Side-chain replacements in a nanobody against a sigma-70 region 2 domain

The target was an RNA polymerase sigma-70 region 2 domain-containing protein from Enterobacterales.

Target sequence: MTTSDVRSQLAAHLARLWRYGLILSHNRDIAEELVQSTCVRALERSAQFTPGTRIDRWLFTILHSIWISELRARHVRRGKASSKTTRTRHRRSRNE

Starting nanobody, numbered sequentially along the chain: QVQLAETGGGLVQPGGARTLSCAASESISKILLMGWYRQAPGKPRELVAEILSSGFTNYGDSLKGRFTISRDNAANTVNLQMNNLAPEDTALYYCNALLLRGDRLFEYWGQGTQVTVSS

Predicted structure:
Amino acid sequence: MTTSDVRSQLAAHLARLWRYGLILSHNRDIAEELVQSTCVRALERSAQFTPGTRIDRWLFTILHSIWISELRARHVRRGKASSKTTRTRHRRSRNE
Amino acid sequence: QVQLAETGGGLVQPGGARTLSCAASESISKILLMGWYRQAPGKPRELVAEILSSGFTNYGDSLKGRFTISRDNAANTVNLQMNNLAPEDTALYYCNALLLRGDRLFEYWGQGTQVTVSS
């Protein structure tokens, strides 16, 4: 499937993706970010999409995967600061 | 409502190089995808290159790695570097943008800039 084909399929499913993002996140701004990222990821992977596959299921899987990764990243950001710090956390300036 | 303005077209000799630029009236970091298409007389419009807001790129099959698309966020442009140009690259080159607003996609096109490769 080409990127052009994925573009049309995205347009057909955006309203459903939007509602799903709201159900997952309970937050309009996060839902907007999820849908945007889903569109980006679907377009990136357009060459991996096999004709005959359920495009809606594929898109919803992408959105859900992004949501799960976002939850994990938020947990890491909140947790990681504590693991170093007691006092030292300028590790970025030091490239290992 | 996104306005797209192409520059950089013109006459070039075979084997030459040229850079096309597309300026957008909205921040390109918020545009889902921007790209270049081309159309030679009597032929269908075809994808040349596209770049996503993530930086990911795709190219048309017939380009053989001669073309490179990139973003310049400071200039708010998407640029197409074309190398080793041949007469078959003669076409009207169009900038294209795909924008997500709410739950809808909007597609915008520039007016096109002509690239002519001739001896």

All structures and outcomes here were computed, with each verdict resting on a predicted interface and none on an experiment.

Round 1 changed the binder's Asp103 to Pro, in CDR3, and gave a predicted gain. Both residues lay against the target's Ala15 and Trp18, although binder Leu105 lost its contact with target Ala11. A nonpolar ring probably suited this patch better than a carboxylate, and proline may also have stiffened the loop. Pro103 was carried into the reference, the best design so far.

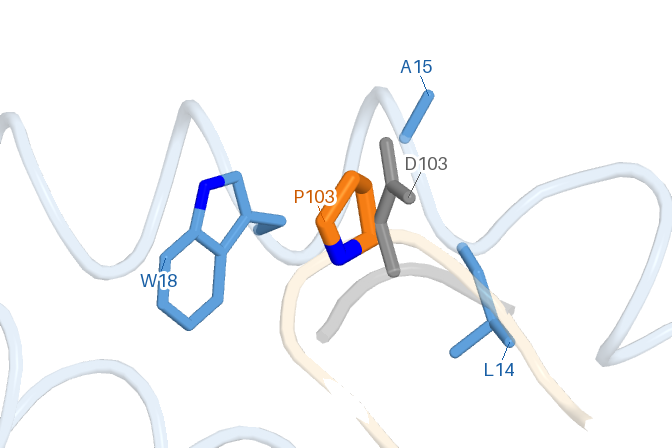
Asp103 to Pro beside target Leu14, Ala15 and Trp18, with the old side chain gray, the new one orange and target residues blue. In every panel, a dashed line is a polar contact in that particular model; the text follows the consensus of the predictions, so the two can differ.

Round 2 combined Ser53 to Leu and Phe56 to Arg in CDR2 with Glu107 to Tyr in CDR3, and predicted binding was sharply reduced. Leu53 gained packing against the target's Gln36 and Val40, and Arg56 rested on target Glu44 as the phenylalanine had, without forming a salt bridge. Tyr107 traded a salt bridge with target Arg7 for a hydrogen bond. Elsewhere, binder Leu105 regained target Ala11, while binder Leu32 came away from target Val40 and Leu43. The lost charge pair and Leu32 packing were both plausible costs, but no single replacement could be blamed. None was kept.

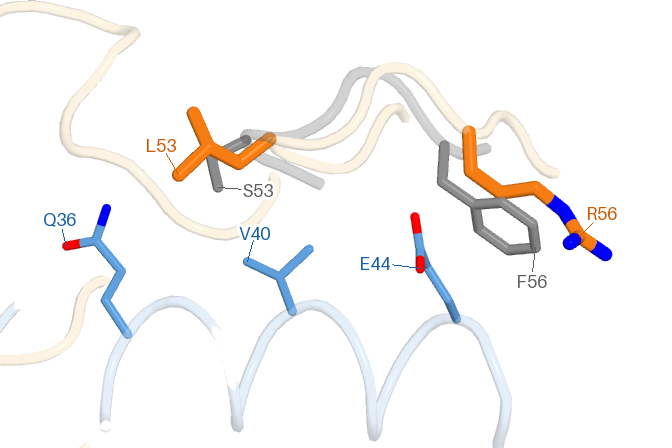
Ser53 to Leu and Phe56 to Arg, with target Gln36, Val40 and Glu44.

In round 3, Gly102 to Val in CDR3 was superior by the score. Glycine had only grazed the target's Trp18 and Glu32, whereas valine packed against both and reached Val35. The binder's Leu100 and Leu105 also picked up target Cys39 and Ala11, respectively, though binder Leu32 lost target Gln36. The branched side chain seemed to cover a largely nonpolar surface that glycine had left bare. Val102 joined the reference.

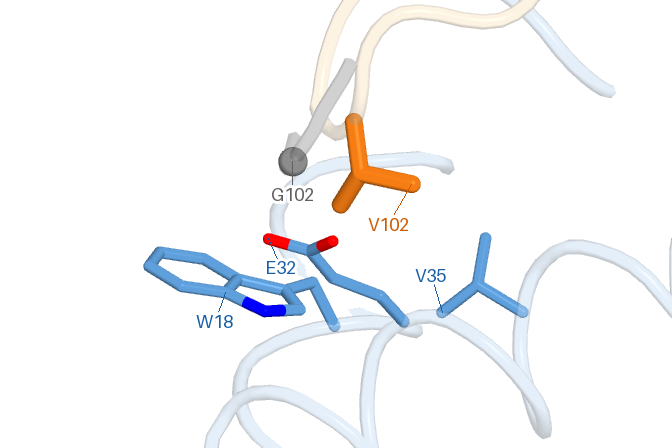
Gly102 to Val, shown with the target's Trp18, Glu32 and Val35.

Round 4 tried Ser54 to Ala in CDR2, at a large predicted loss. The serine had made a hydrogen bond to the target's Glu44, while alanine managed only a faint contact with target Val40. Since the two side chains differ by just a hydroxyl, that bond was the likeliest explanation. Ser54 stayed.

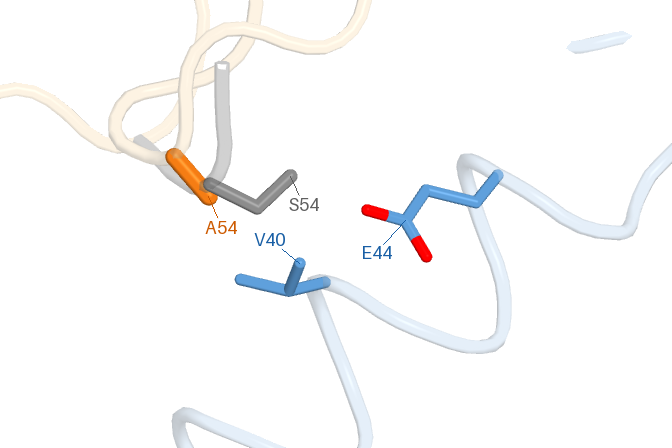
Ser54 to Ala near target Val40 and Glu44.

With Leu52 to Val, also in CDR2, predicted binding improved in round 5. In the reference, leucine had leaned on the target's Leu43 and Glu44; valine sat on Val40 and Leu43. The shorter side chain thus exchanged a charged neighbour for a hydrophobic one, which probably made a better match. Val52 was adopted.

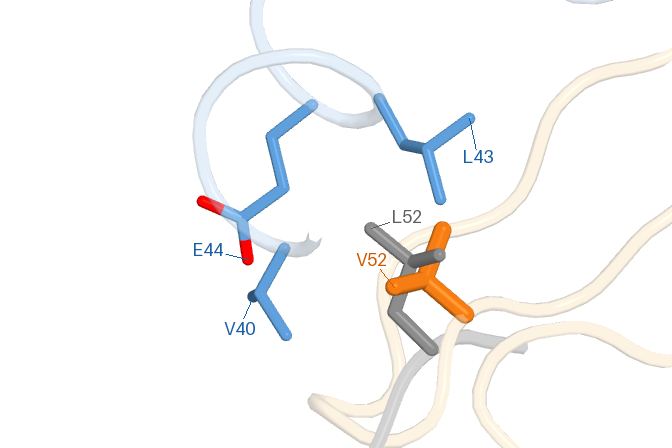
Leu52 to Val, with Val40, Leu43 and Glu44 of the target.

Round 6 changed Glu50 to Leu in CDR2 and left predicted binding essentially unchanged. Glutamate had formed a salt bridge with the target's Arg7 and had both packed against and hydrogen-bonded to its Thr3. Leucine retained only the Thr3 packing, and binder Asn58 now touched Thr3 too. The polar bonds may have done little more than repay the cost of taking a carboxylate out of water. The reference kept Glu50.

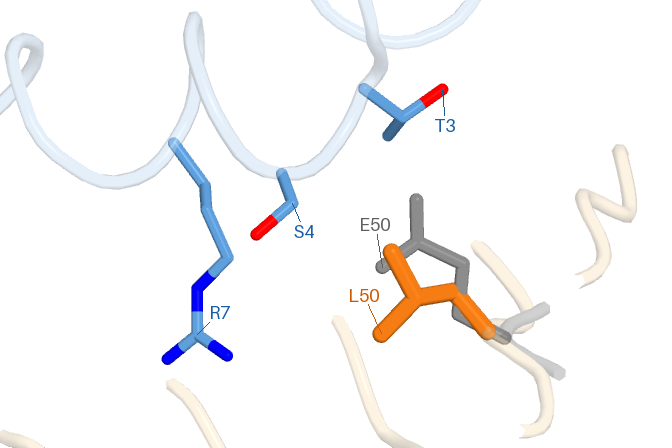
Glu50 to Leu alongside target Thr3, Ser4 and Arg7.

Ser53 to Leu, made alone in round 7, was neither superior nor inferior by the score. Where serine had just brushed the target's Val40, leucine packed against Gln36 and Val40, and binder Asn58 gained a hydrogen bond to target Thr3. Extra contact evidently did not guarantee a gain, and the replacement was dropped. Although the reference had changed since round 2, this suggested that Leu53 alone had not caused that loss.

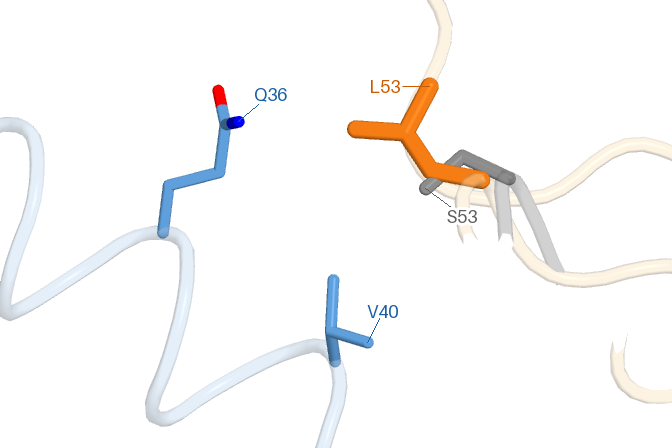
Ser53 to Leu next to the target's Gln36 and Val40.

Round 8, Val52 to Asp, brought a large predicted loss. Valine had been nestled against the target's Val40 and Leu43, but with aspartate the complex could not be modelled reliably, so no new contacts could be described. A negative charge was presumably unwelcome on this hydrophobic patch, especially with target Glu44 nearby. Val52 remained.

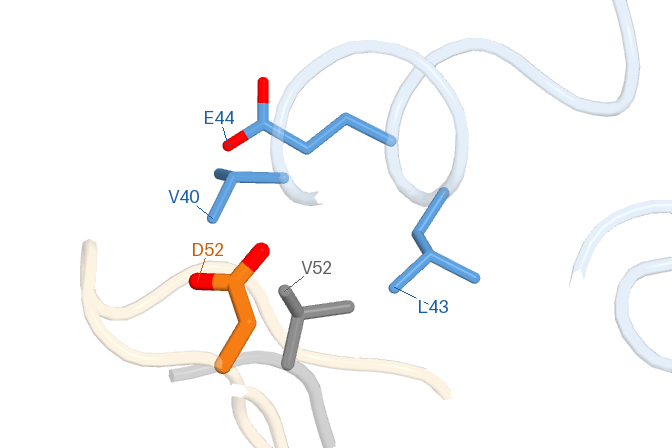
Val52 to Asp, with target Val40, Leu43 and Glu44.

Round 9 made three CDR3 replacements, Leu98 to Phe, Val102 to Gly and Pro103 to Gly, and the result was inferior by the score. Phe98 lay on the target's Arg7 much as leucine had. The glycines gave up packing on target Ala15, Trp18, Glu32 and Val35, leaving only glancing contacts with Glu32 and Leu14. Binder Leu100 exchanged target Cys39 for Val35, binder Leu33 lost target Leu43, and the binder's Asn96 lost its hydrogen bond to Arg7 while its Asn58 gained one to target Thr3. A barer, floppier loop would fit rounds 1 and 3, though the three effects could not be separated. The set was discarded.

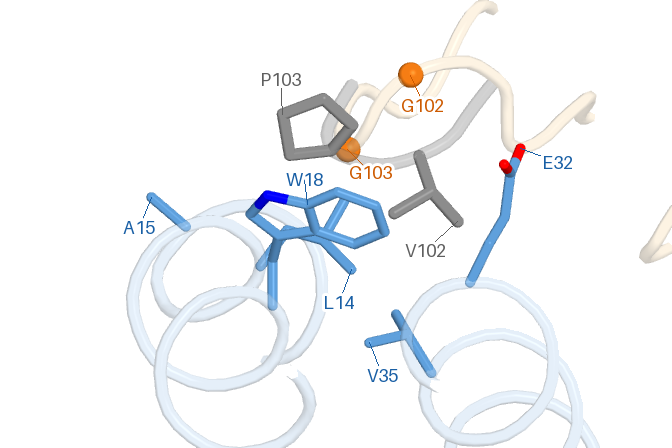
Val102 to Gly and Pro103 to Gly, with target Leu14, Ala15, Trp18, Glu32 and Val35.

In round 10, Leu100 to Met in CDR3 made no real difference to predicted binding. Methionine touched the same target residues as leucine, namely Leu14, Gln36 and Cys39. The site appeared to accept hydrophobic side chains of similar size but different shape, and the reference kept Leu100.

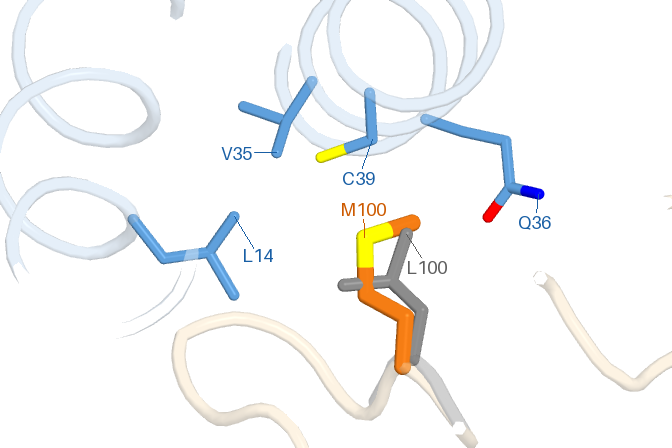
Leu100 to Met among the target's Leu14, Val35, Gln36 and Cys39.

Round 11 changed Leu33 to Phe in CDR1, and predicted binding was greatly reduced. Phenylalanine preserved leucine's contact with the target's Leu43 and added one with Thr3, but binder Val52 lost its own hold on Leu43. The larger ring may have crowded its neighbour, although the contacts only partly explained a loss this big. Leu33 was retained.

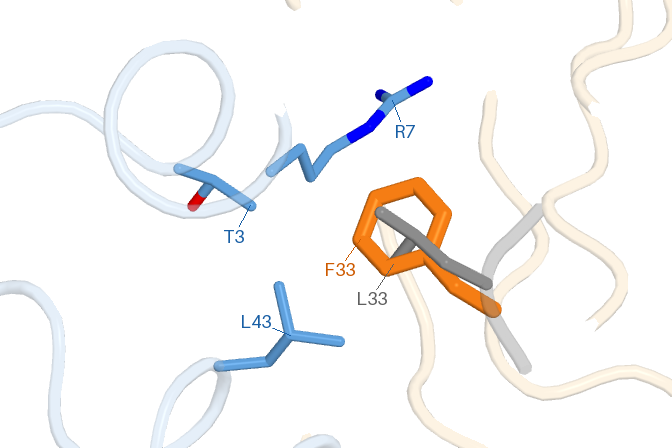
Leu33 to Phe, shown with target Thr3, Arg7 and Leu43.

For Glu50 to Gln, in round 12, predicted binding was about the same. The amide made only marginal contact with the target's Thr3 and Arg7, giving up glutamate's hydrogen bond, packing and salt bridge. Together with round 6, this implied that the charge at binder position 50 was dispensable. The reference did not change.

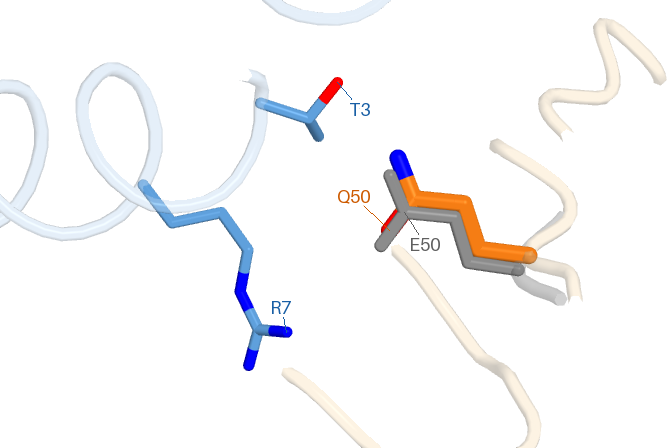
Glu50 to Gln beside Thr3 and Arg7 of the target.

Round 13 took Val52 to Ala, for a predicted loss. Alanine made no consistent contact with the target, so valine's packing on its Val40 and Leu43 disappeared; binder Leu100 picked up target Val35. Position 52 now looked selective for both size and chemistry: valine fared best, the longer leucine and shorter alanine less well, and aspartate far worse. Val52 stayed.

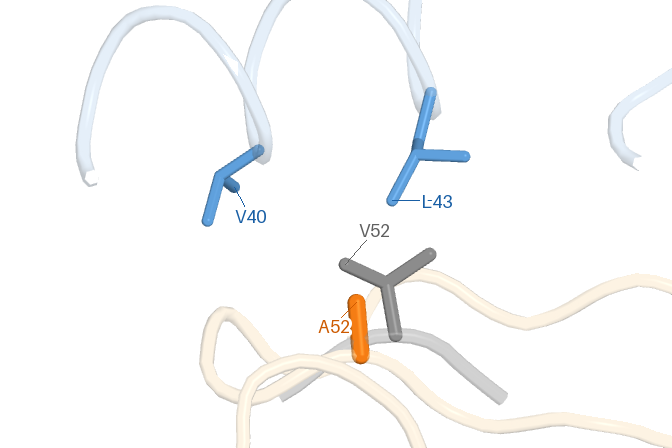
Val52 to Ala near the target's Val40 and Leu43.

Leu105 to Pro, in CDR3, was inferior by the score in round 14. Both residues packed against the target's Ala11, but binder Leu33 lost contact with target Leu43. The local contacts did not explain the result. Proline's restricted backbone may have shifted the loop, and the replacement was not kept.

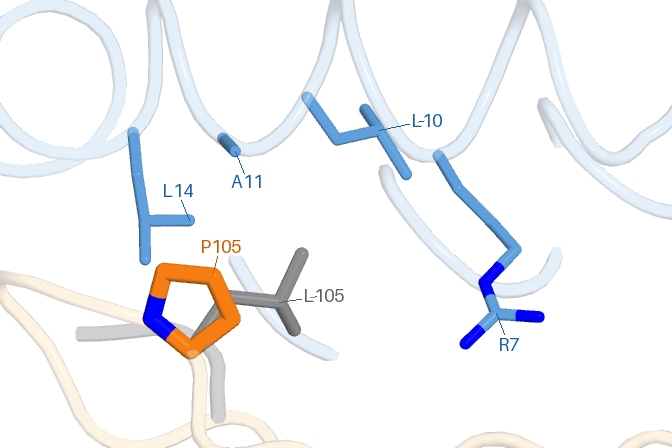
Leu105 to Pro, with target Arg7, Leu10, Ala11 and Leu14.

Round 15 changed Leu32 to Asn in CDR1 and produced a large predicted loss. Leucine had spanned the target's Cys39, Val40 and Leu43, whereas the asparagine variant yielded no trustworthy binding arrangement. As in round 8, a polar group had been put where a hydrocarbon side chain met this nonpolar stretch of helix, which likely removed an anchor. Leu32 remained.

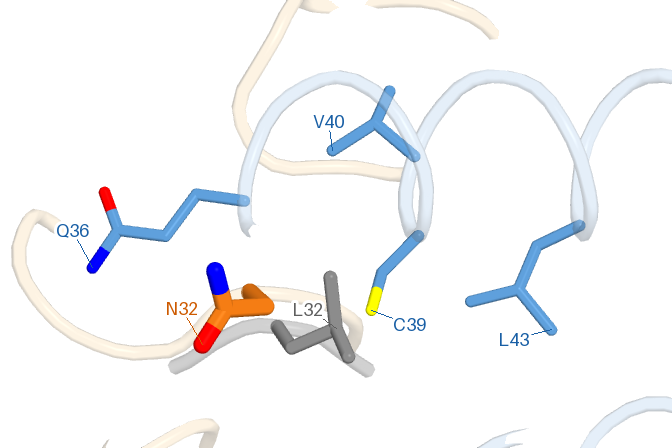
Leu32 to Asn, with the target's Gln36, Cys39, Val40 and Leu43.

In round 16, Asn96 to Tyr, Leu98 to Asp and Arg104 to Val were made together in CDR3, and predicted binding was reduced. Tyr96 packed against the target's Arg7 in place of asparagine's hydrogen bond, while Asp98 replaced leucine's packing on Arg7 with a salt bridge. Position 104 only skimmed target Leu14 either way. With the binder's Glu50 and Glu107 already near the arginine, another acid may have added little, but the cause could not be assigned to one replacement. All three were dropped.

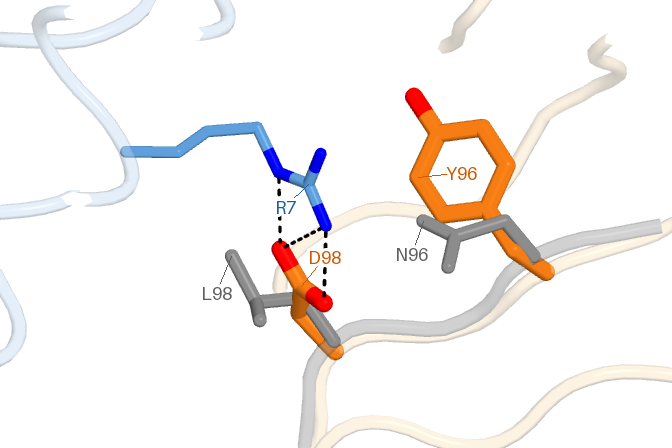
Asn96 to Tyr and Leu98 to Asp around target Arg7.

Round 17 combined Glu50 to Leu and Asn58 to Tyr in CDR2 with Leu100 to Ile in CDR3, and gave a predicted gain. Leu50 packed against the target's Arg7, giving up the salt bridge and the Thr3 contacts. Asn58 had been only loosely near target Thr3, Leu43 and Ser46, whereas tyrosine lay against Thr2 and Thr3. Ile100 kept target Leu14, Gln36 and Cys39 and added Val35. Since Leu50 alone had been neutral, the benefit probably came from the added packing at 58 or 100, or from the combination. All three entered the reference.

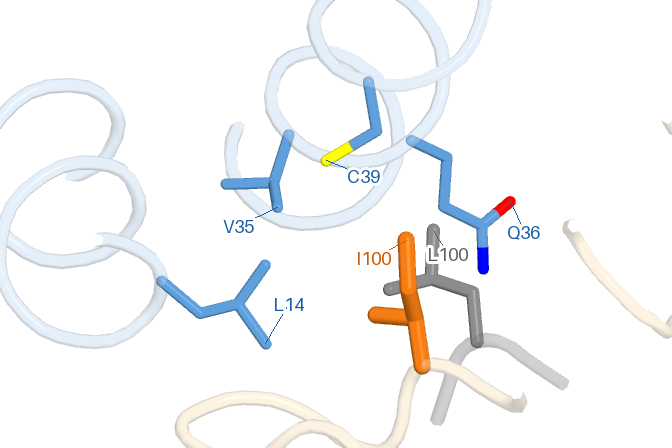
Leu100 to Ile, shown with target Leu14, Val35, Gln36 and Cys39.

Round 18 changed Ser54 to Asn, which proved inferior by the score. Asparagine can donate hydrogen bonds, yet here it settled against the target's Val40 and did not reproduce serine's bond to Glu44. Both alanine and asparagine had now lost that bond and fared worse, suggesting that the short hydroxyl had the reach and geometry needed. Ser54 was kept.

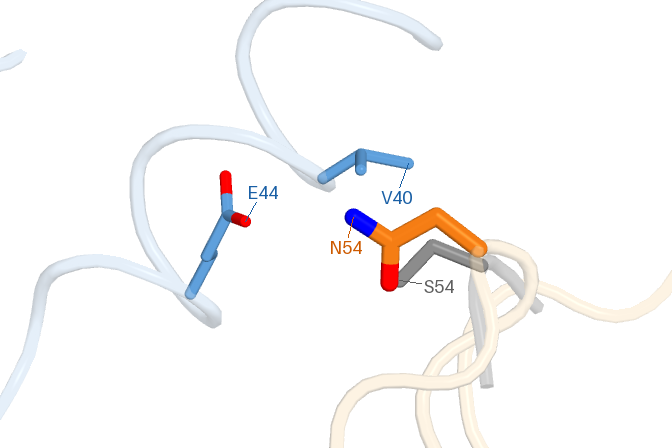
Ser54 to Asn beside the target's Val40 and Glu44.

With Val102 to Lys, in round 19, predicted binding was strongly reduced. Lysine stayed against the target's Glu32 and formed a salt bridge with it, but lost valine's packing on Trp18 and Val35 and came close to the like charge of target Arg28. Binder Leu105 gained target Leu14. The new charge pair apparently could not offset the lost hydrophobic contact and the likely repulsion, so Val102 stayed.

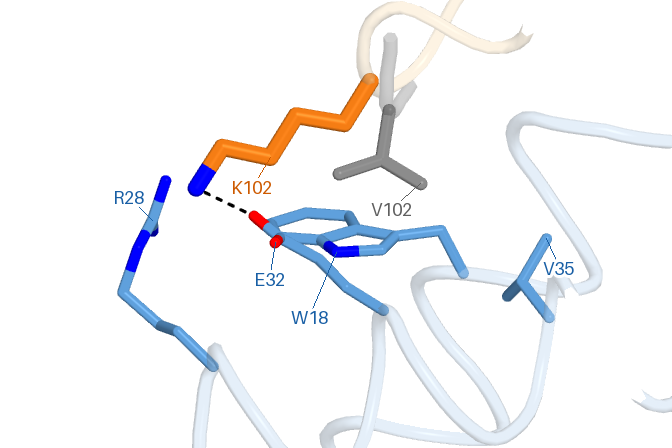
Val102 to Lys, with target Trp18, Arg28, Glu32 and Val35.

The best design overall was the reference from round 17, carrying Glu50 to Leu, Leu52 to Val, Asn58 to Tyr, Leu100 to Ile, Gly102 to Val and Asp103 to Pro. It was far superior to the starting nanobody by the score, and its interface was predicted with confidence.

Final sequence: QVQLAETGGGLVQPGGARTLSCAASESISKILLMGWYRQAPGKPRELVALIVSSGFTYYGDSLKGRFTISRDNAANTVNLQMNNLAPEDTALYYCNALLIRVPRLFEYWGQGTQVTVSS

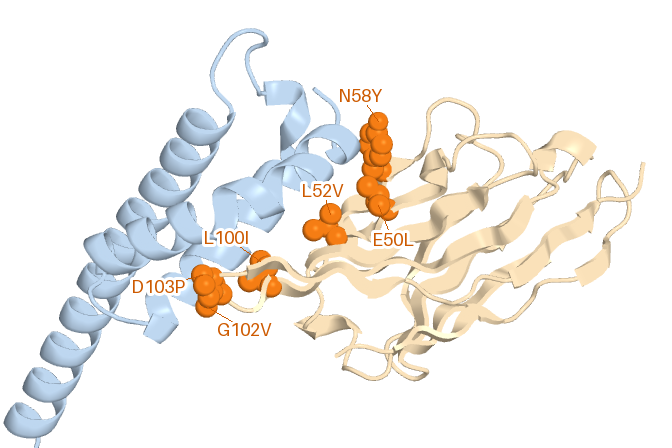
The whole final complex, with the target pale blue, the binder pale orange and the side chains that differ from the start as orange spheres.

Taken together, the predictions favored well-fitted nonpolar side chains on two target patches. On the target's Cys39, Val40 and Leu43, these were the binder's Leu32, Leu33 and Val52. On the surface formed by target Leu14, Ala15, Trp18 and Val35, they were a medium-sized hydrophobic residue at binder position 100, valine at 102 and proline at 103, with binder Leu105 covering target Leu10 and Ala11.

Among polar contacts, the best supported was the hydrogen bond from binder Ser54 to target Glu44, against which binder Phe56 also packed. The target's Arg7 was held by hydrogen bonds from the binder's Tyr37 and Asn96, a salt bridge from its Glu107 and packing that included its Leu98, though none of these was tested alone. Binder positions 50 and 53 were tolerant, and Tyr58 covered target Thr2 and Thr3 as part of a favorable combination.

The predictions disfavored polar or charged residues at binder positions 32, 52 and 102, too little side chain at 52 or 102, an aromatic ring at 33, proline at 105 and loss of the hydroxyl at 54. Neither design that traded nonpolar packing for a new salt bridge came out ahead.